Target, a DUF4258 domain-containing protein from the Parcubacteria group: MTIVFTKHARAKFAVLRRHGIRVTEEMVIRAVERPEAVDHARAPLRIAQTTLDAAHVLRVIYRTAGRRRIIITFYPGRITQYGNRTTA

Starting binder, a 74-residue minibinder: DEEEEEDEDEELLLDLLQFLKMLRKEEKSEGIDEEKLKIFFEDDLEYVLKMIKNKKSISPSVRKAYLAFLRLYQ

Backbone model:
């Protein structure tokens, strides 16, 4: 499986950094390859989730197209909101 | 030569609109995370609005998705 970033997703790193949130391309790739939870309820979109820090999870929105996983966008979510949605 | 670039942009718009609809529904049921909302306005939502505004010809699929998204705002 190959991970591909959309133009919009690639630009989002700087947006998050302006808000004091440092997310790297490696972190996004790791979240999609080794998620702690995946939300399939939004087919065809999926949300991969992994711990970002003590208060946040990283949520990565992607879809699968053939052998590619296409990163649409990503954002931090608070564990208090999204922690109960991870794999039980 | 209408090009792959325009098709890729359409797919991205549909993906983002579906995502933004999901987020709006979460906001209505769970309340507003201000940090998340600020990022969405500064990035995901503004990108979609800019793309739709700048496109003179919006496919029926994108228009339908956009109208569905707008109905989630009162």
């Amino acid at each position: 499986m190959t991970i591909v970033f959309t133009k919009h997703a690639r630009a989002k790193f700087a947006v998050l950094r302006r808000h004091g949130i440092r997310v790297t391309e490696e972190m996004v790739i790791r979240a999609v390859e080794r998620p702690e939870a995946v939300d399939h309820a939004r087919a065809p979109l999926r949300i991969a989730q992994t711990t970002l820090d003590a208060a946040h999870v990283l949520r990565v929105i992607y879809r699968t197209a053939g052998r590619r996983r296409i990163i649409i966008t990503f954002y931090p979510g608070r564990i208090t909101q999204y922690g109960n949605r991870t794999t039980a | 030569d209408e090009e792959e670039e325009e098709d890729e942009d359409e797919e991205l718009l549909l993906d983002l609109l579906q995502f933004l609809k999901m987020l709006r529904k979460e906001e209505k049921s769970e309340g507003i995370d201000e940090e998340k909302l600020k990022i969405f306005f500064e990035d995901d939502l503004e990108y979609v609005l800019k793309m739709i505004k700048n496109k003179k010809s919006i496919s029926p699929s994108v228009r339908k998705a956009y109208l569905a998204f707008l109905r989630l705002y009162q």

The site spans a target helix bearing His8, Lys12 and His19, strands bearing Ile61, Ile72 and Tyr75, and several surrounding arginines. The binder meets it with its first two helices, and every swap is made in the binder. All structures and binding effects here are predictions, not experimental findings.

## Round 1

Gln18Asn shortens a first-helix residue that touches target Leu45 and hydrogen-bonds to the backbone of Arg42 and Ala43. Glu42Gln alters a second-helix position with no lasting contact. With these swaps, predicted binding comes out about equal to the starting design's. Asn18 loses both bonds and only grazes Leu45, so those bonds appear dispensable.

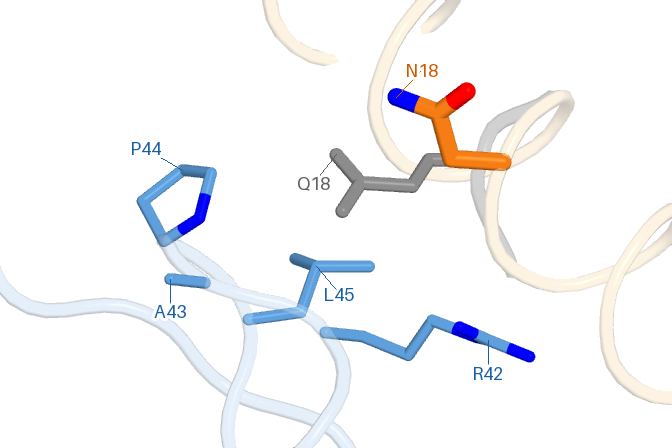
Gln18Asn near target Arg42 and Leu45, with the old side chain gray, the new one orange and the target blue. Dashes in these pictures mark polar contacts in a single prediction; the discussion ignores those that don't recur across predictions.

## Round 2

Gln18Met and Glu42Gln accompany Asp44Glu. Second-helix Asp44 hydrogen-bonds to target His8 and Thr73 and forms a salt bridge with Lys12. The predicted verdict is essentially unchanged binding. Met18 rests against target Pro44 and Leu45, while Glu44 keeps all three polar links, presumably because the carboxylate survives.

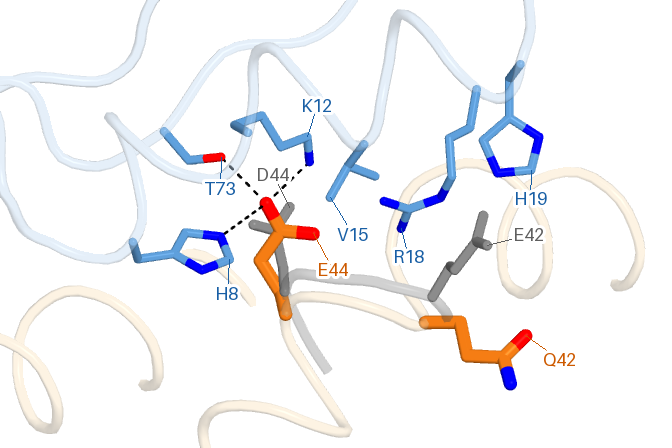
Asp44Glu and Glu42Gln with target His8, Lys12 and Thr73.

## Round 3

Phe19Gly removes a ring lying against target Ile61, Thr73 and Tyr75. Glu30Gln neutralizes a partner of target Gln81 and Arg85. Computed for this pair: weaker binding. Gln30 keeps the hydrogen bond to Gln81 but loses the salt bridge to Arg85. Gly19 makes only glancing contact, and the vacated hydrophobic space is the likelier cost.

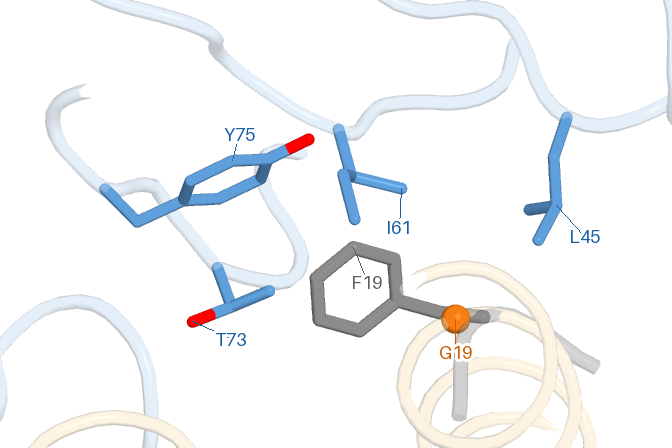
Phe19Gly with target Ile61, Thr73 and Tyr75.

## Round 4

Phe19His puts a different ring in that space, alongside Glu42Gln. Predicted binding comes out weaker than for the best design so far. The histidine touches the same three target residues. Since Glu42Gln was tolerated earlier, the smaller, more polar ring is probably responsible.

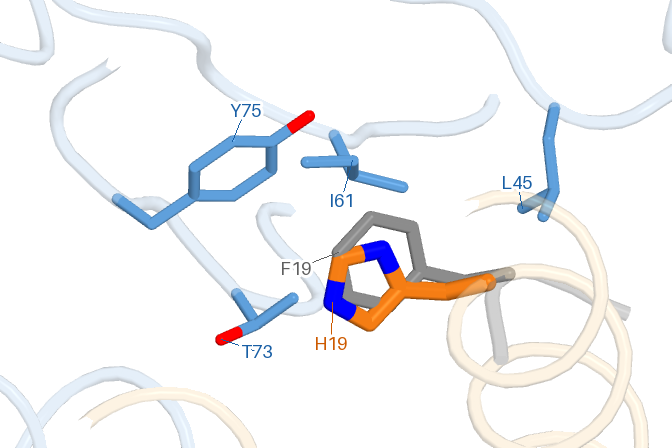
Phe19His with target Ile61, Thr73 and Tyr75.

## Round 5

Met22Ile, Lys36Tyr and Asp43Ser come together. Met22 touches target Arg42 and Ile47, Lys36 has no regular partner, and Asp43 engages target His8, Lys12 and Val15. The predicted verdict is little change in binding. Ile22 retains only Arg42 and Ser43 only Val15, while Tyr36 reaches target His56, Pro76 and Arg78. Gains and losses may cancel.

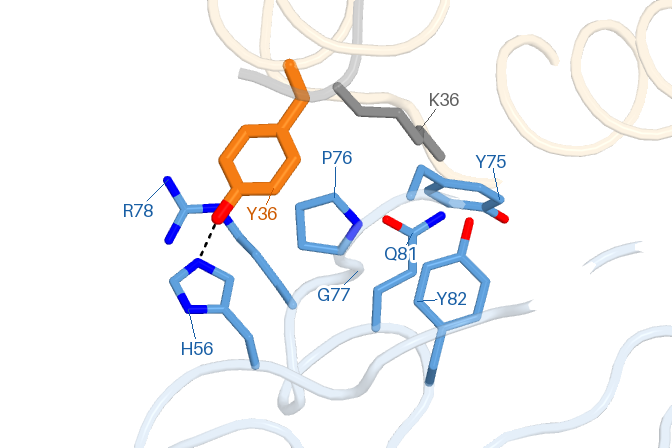
Lys36Tyr with target His56, Pro76 and Arg78.

## Round 6

Glu11Asp shortens a residue salt-bridged to target Arg63, and Gln18Glu charges the residue bonded to the backbone of target Arg42 and Ala43. Computed for these swaps: roughly unaltered binding. Asp11 keeps its bridge and Glu18 trades the backbone bonds for a bridge to Arg42. Exposed ion pairs often add little, because water competes for both partners.

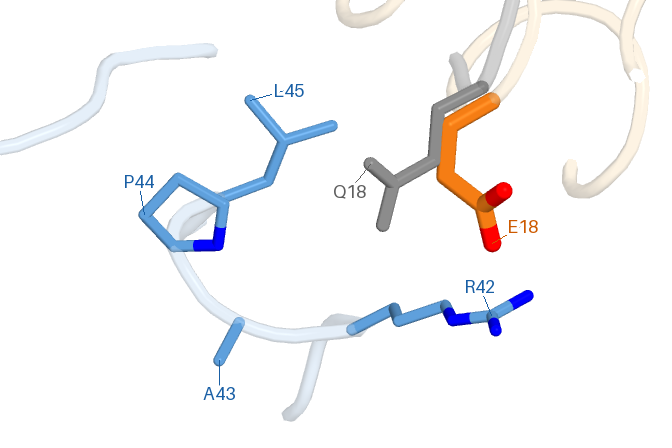
Gln18Glu with target Arg42 and Leu45.

## Round 7

Asp15Glu lengthens a residue that touches target Leu45 and Ile72 and pairs with Arg63. Gln18Asn returns, and Lys36Leu changes the unengaged lysine. Predicted binding comes out weaker than for the best design so far. Glu15 keeps its partners, Leu36 meets target Pro76, and Asn18 disengages. As Asn18 was tolerated before, these contacts offer no clear explanation.

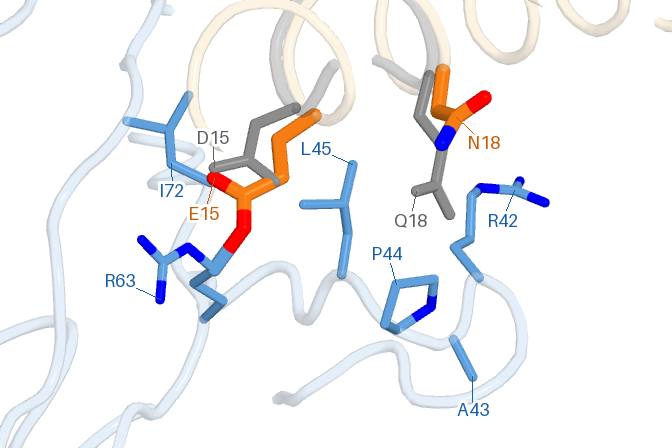
Asp15Glu and Gln18Asn with target Leu45, Arg63 and Ile72.

## Round 8

Phe19Gln replaces the ring beside target Ile61 and Tyr75, and Tyr47Trp enlarges a second-helix ring resting on target His8. The predicted verdict is greatly reduced binding. No reliable bound arrangement emerges, so new contacts cannot be read. A polar residue at 19 fits the earlier losses, though tryptophan's bulk may contribute.

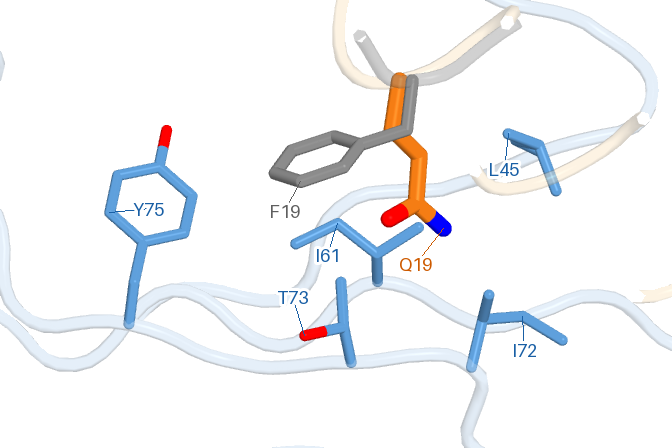
Phe19Gln, overlaid on the earlier pose, with target Ile61, Thr73 and Tyr75.

## Round 9

Glu30Arg reverses the charge facing target Gln81 and Arg85, and Lys36Asn alters the free lysine. Computed for this pair: about the same binding. Asn36 finds no partner, and Arg30 sits near the like-charged Arg85. The original salt bridge therefore seems to matter little.

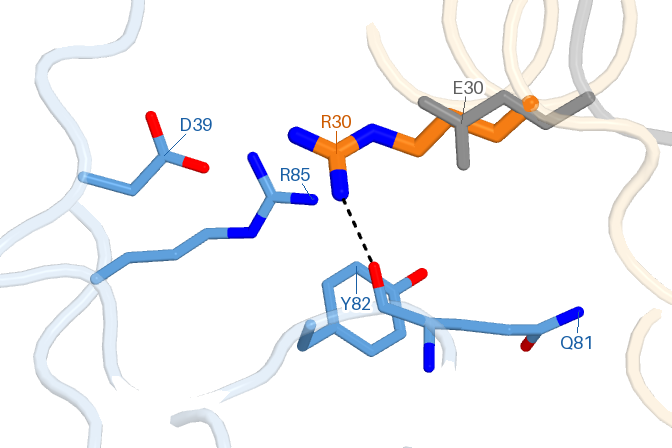
Glu30Arg with target Gln81 and Arg85.

## Round 10

Glu26Trp replaces an acid bonded to target Tyr82 and Arg85. Asp44Leu replaces the one linking target His8, Lys12 and Thr73. With both, predicted binding comes out far weaker than for the best design so far. The binder's placement becomes uncertain. Neither newcomer can reproduce a carboxylate's bonds, and either could be responsible.

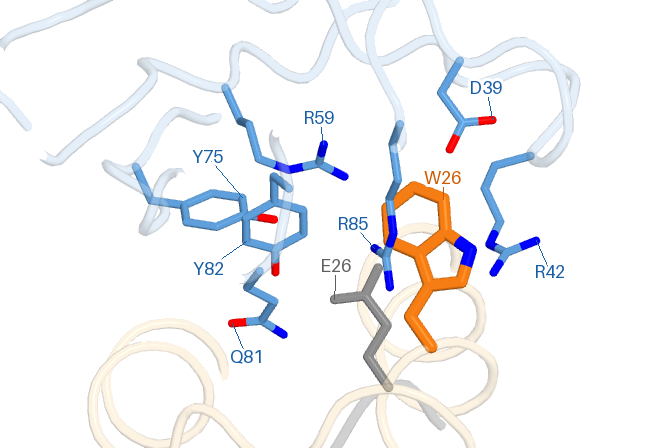
Glu26Trp, overlaid on the earlier pose, with target Tyr82 and Arg85.

## Round 11

Lys36Arg changes the unpartnered lysine, and Asp44Ser removes the charge facing target Lys12. The predicted verdict is reduced binding. Arg36 gains target Ile21 and His56. Ser44 hydrogen-bonds to target His8 and Lys12 but loses Thr73 and the salt bridge, suggesting that a hydroxyl only partly replaces the acid.

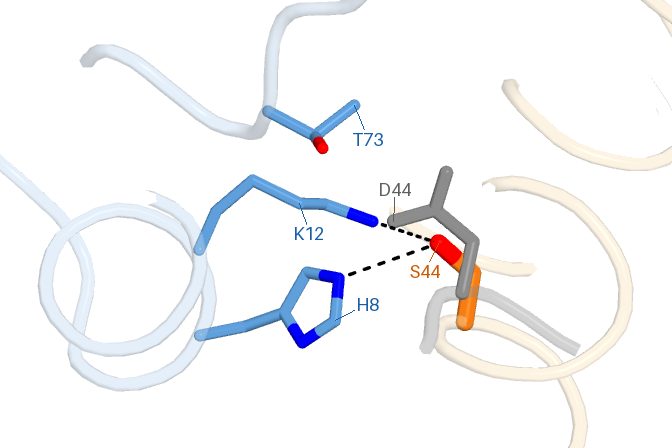
Asp44Ser with target His8, Lys12 and Thr73.

## Round 12

Asp9Tyr removes a salt bridge to target Lys7, and Tyr47Gln removes the ring against target His8. Computed for these swaps: much weaker binding. The complex cannot be modelled with confidence. Both variants that alter Tyr47 have now fared badly, but each carries another plausible cause.

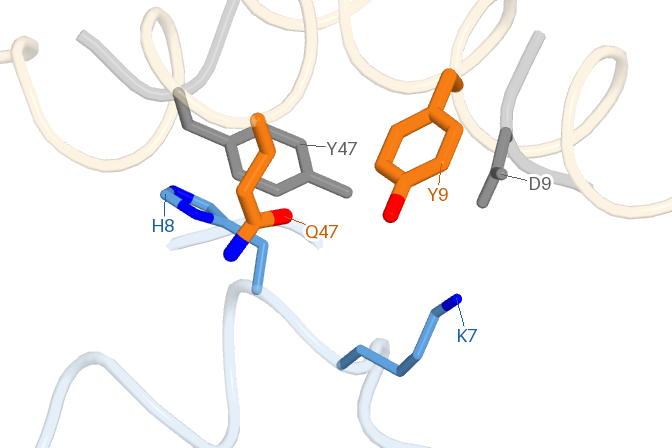
Tyr47Gln and Asp9Tyr, overlaid on the earlier pose, with target Lys7 and His8.

## Round 13

Asp1Ser changes the free N-terminus, Ile39Lys a residue touching target His19, and Asp43Ser the acid beside target His8, Lys12 and Val15. With all three, predicted binding comes out stronger than for the best design so far, and they are carried forward. Lys39 still touches His19, Ser43 keeps only Val15, and binder Phe41 now meets target Tyr75. The second helix may settle better, but no single swap can be credited.

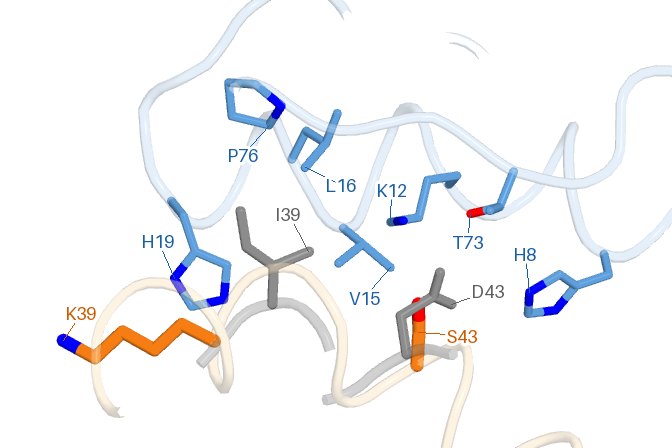
Asp43Ser and Ile39Lys with target Lys12, Val15 and His19.

## Round 14

Glu11Trp, Met22Asp and Asp44Thr alter, respectively, the salt bridge to target Arg63, the contact with target Arg42 and Ile47, and the polar network around target His8. The predicted verdict is sharply reduced binding. No dependable pose results. Losing the acid at 44 is again a suspect, as is placing a charge beside Ile47.

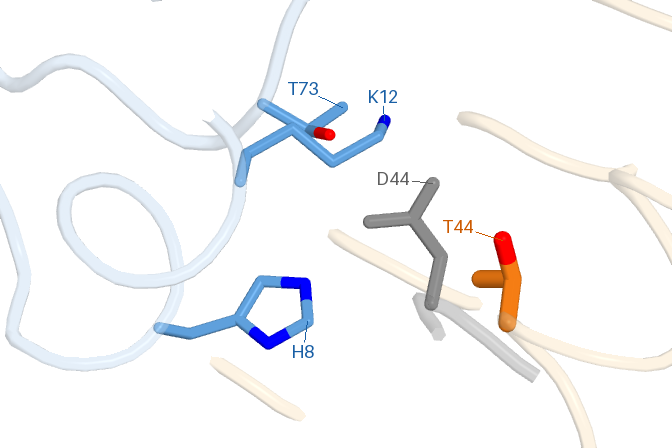
Asp44Thr, overlaid on the earlier pose, with target His8, Lys12 and Thr73.

## Round 15

Lys36Tyr returns at the unengaged position, with Phe40Tyr. Phe40 now nestles among target Leu16, His19, Ile21 and Pro76. Computed for this pair: tighter binding, so both swaps are kept. Tyr40 preserves those contacts. Tyr36 hydrogen-bonds to the backbone of target Pro76 and lies against Arg78, which also pairs with binder Glu27. This added surface plausibly helps, although Tyr36 brought no net gain with different companions in round 5.

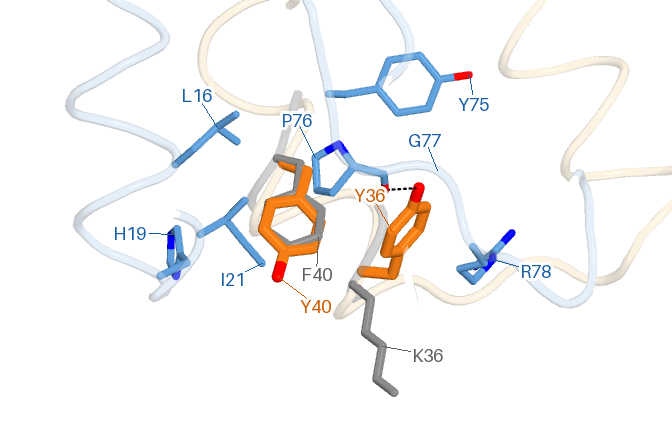
Phe40Tyr and Lys36Tyr with target His19, Ile21, Pro76 and Arg78.

## Round 16

Leu16Ile reshapes a first-helix residue set against target His8, Ile72 and Thr73, while Lys39Gln changes a neighbor of target His19. Predicted binding comes out far weaker than for the best design so far. The binder has no trustworthy placement. Isoleucine branches close to the backbone and may fit poorly here, though Gln39 cannot be excluded.

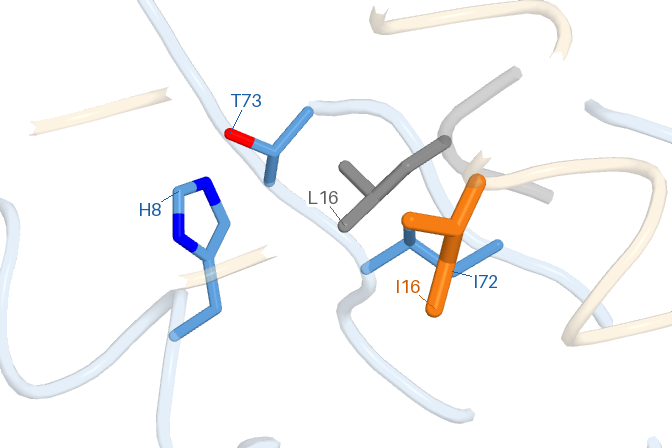
Leu16Ile with target His8, Ile72 and Thr73.

## Round 17

Leu12Ser shrinks a residue touching target Thr6 and Ile72, and Glu30Arg replaces one now resting against target Gln81. The predicted verdict is reduced binding. Ser12 merely brushes Thr6. Arg30 engages target Gln81 and Tyr82 but approaches the positive Arg59. Since Arg30 was tolerated in round 9, lost hydrophobic contact at 12 seems the likelier cause.

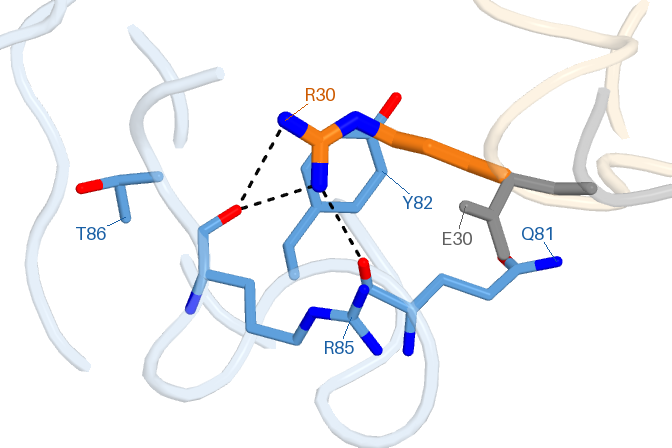
Glu30Arg with target Gln81, Tyr82 and Arg85.

## Round 18

Leu23Ile, in the first helix, and Tyr73Ile, in the third, change residues with no persistent target contact. Computed for these swaps: tighter binding, and both are retained. Ile23 now meets target Tyr75, and binder Glu26 gains a hydrogen bond to target Gln81. Ile73 stays off the interface. Closer packing around Tyr75 may explain the gain, but an indirect effect of Ile73 remains possible.

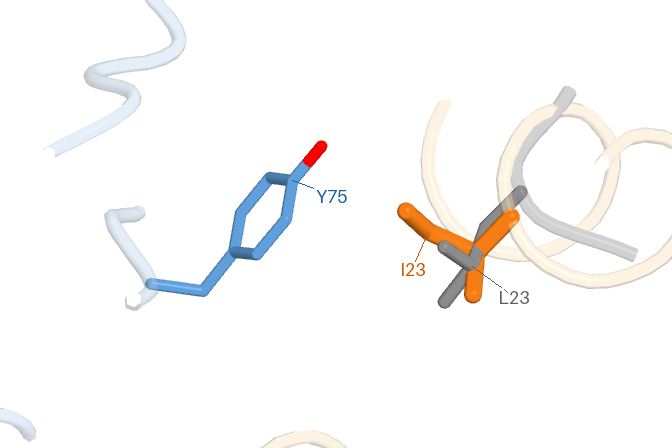
Leu23Ile with target Tyr75.

## What this target wants

The best design overall carries Asp1Ser, Leu23Ile, Lys36Tyr, Ile39Lys, Phe40Tyr, Asp43Ser and Tyr73Ile, and is predicted to bind far better than the start.

Final sequence: SEEEEEDEDEELLLDLLQFLKMIRKEEKSEGIDEEYLKKYFESDLEYVLKMIKNKKSISPSVRKAYLAFLRLIQ

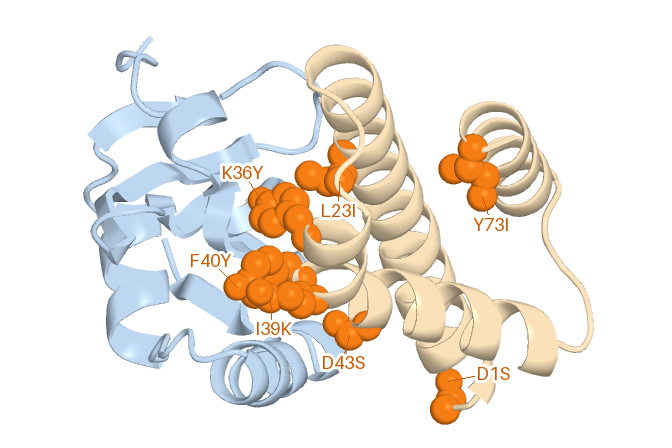
The final complex, with the target pale blue, the binder pale orange and changed side chains as orange spheres.

The predictions favor a hydrophobic stripe along the binder's first helix: Leu12 and Leu16 against target Ile72, Phe19 over target Ile61, Thr73 and Tyr75, and Ile23 beside Tyr75. On the second helix, they favor an acid at 44, either aspartate or glutamate, for target His8, Lys12 and Thr73. Tyrosines at binder positions 36 and 40 cover the surface around target Pro76, and Tyr47 against target His8 is worth keeping.

Binder positions 18, 30 and 42 look permissive, 43 needs no charge, and an extra salt bridge at the rim offers little. The changes to avoid are small or polar residues at 12 and 19, loss of the carboxylate at 44 and, more tentatively, isoleucine at 16. Because the swaps came in groups, these preferences remain inferences, best supported at 19 and 44.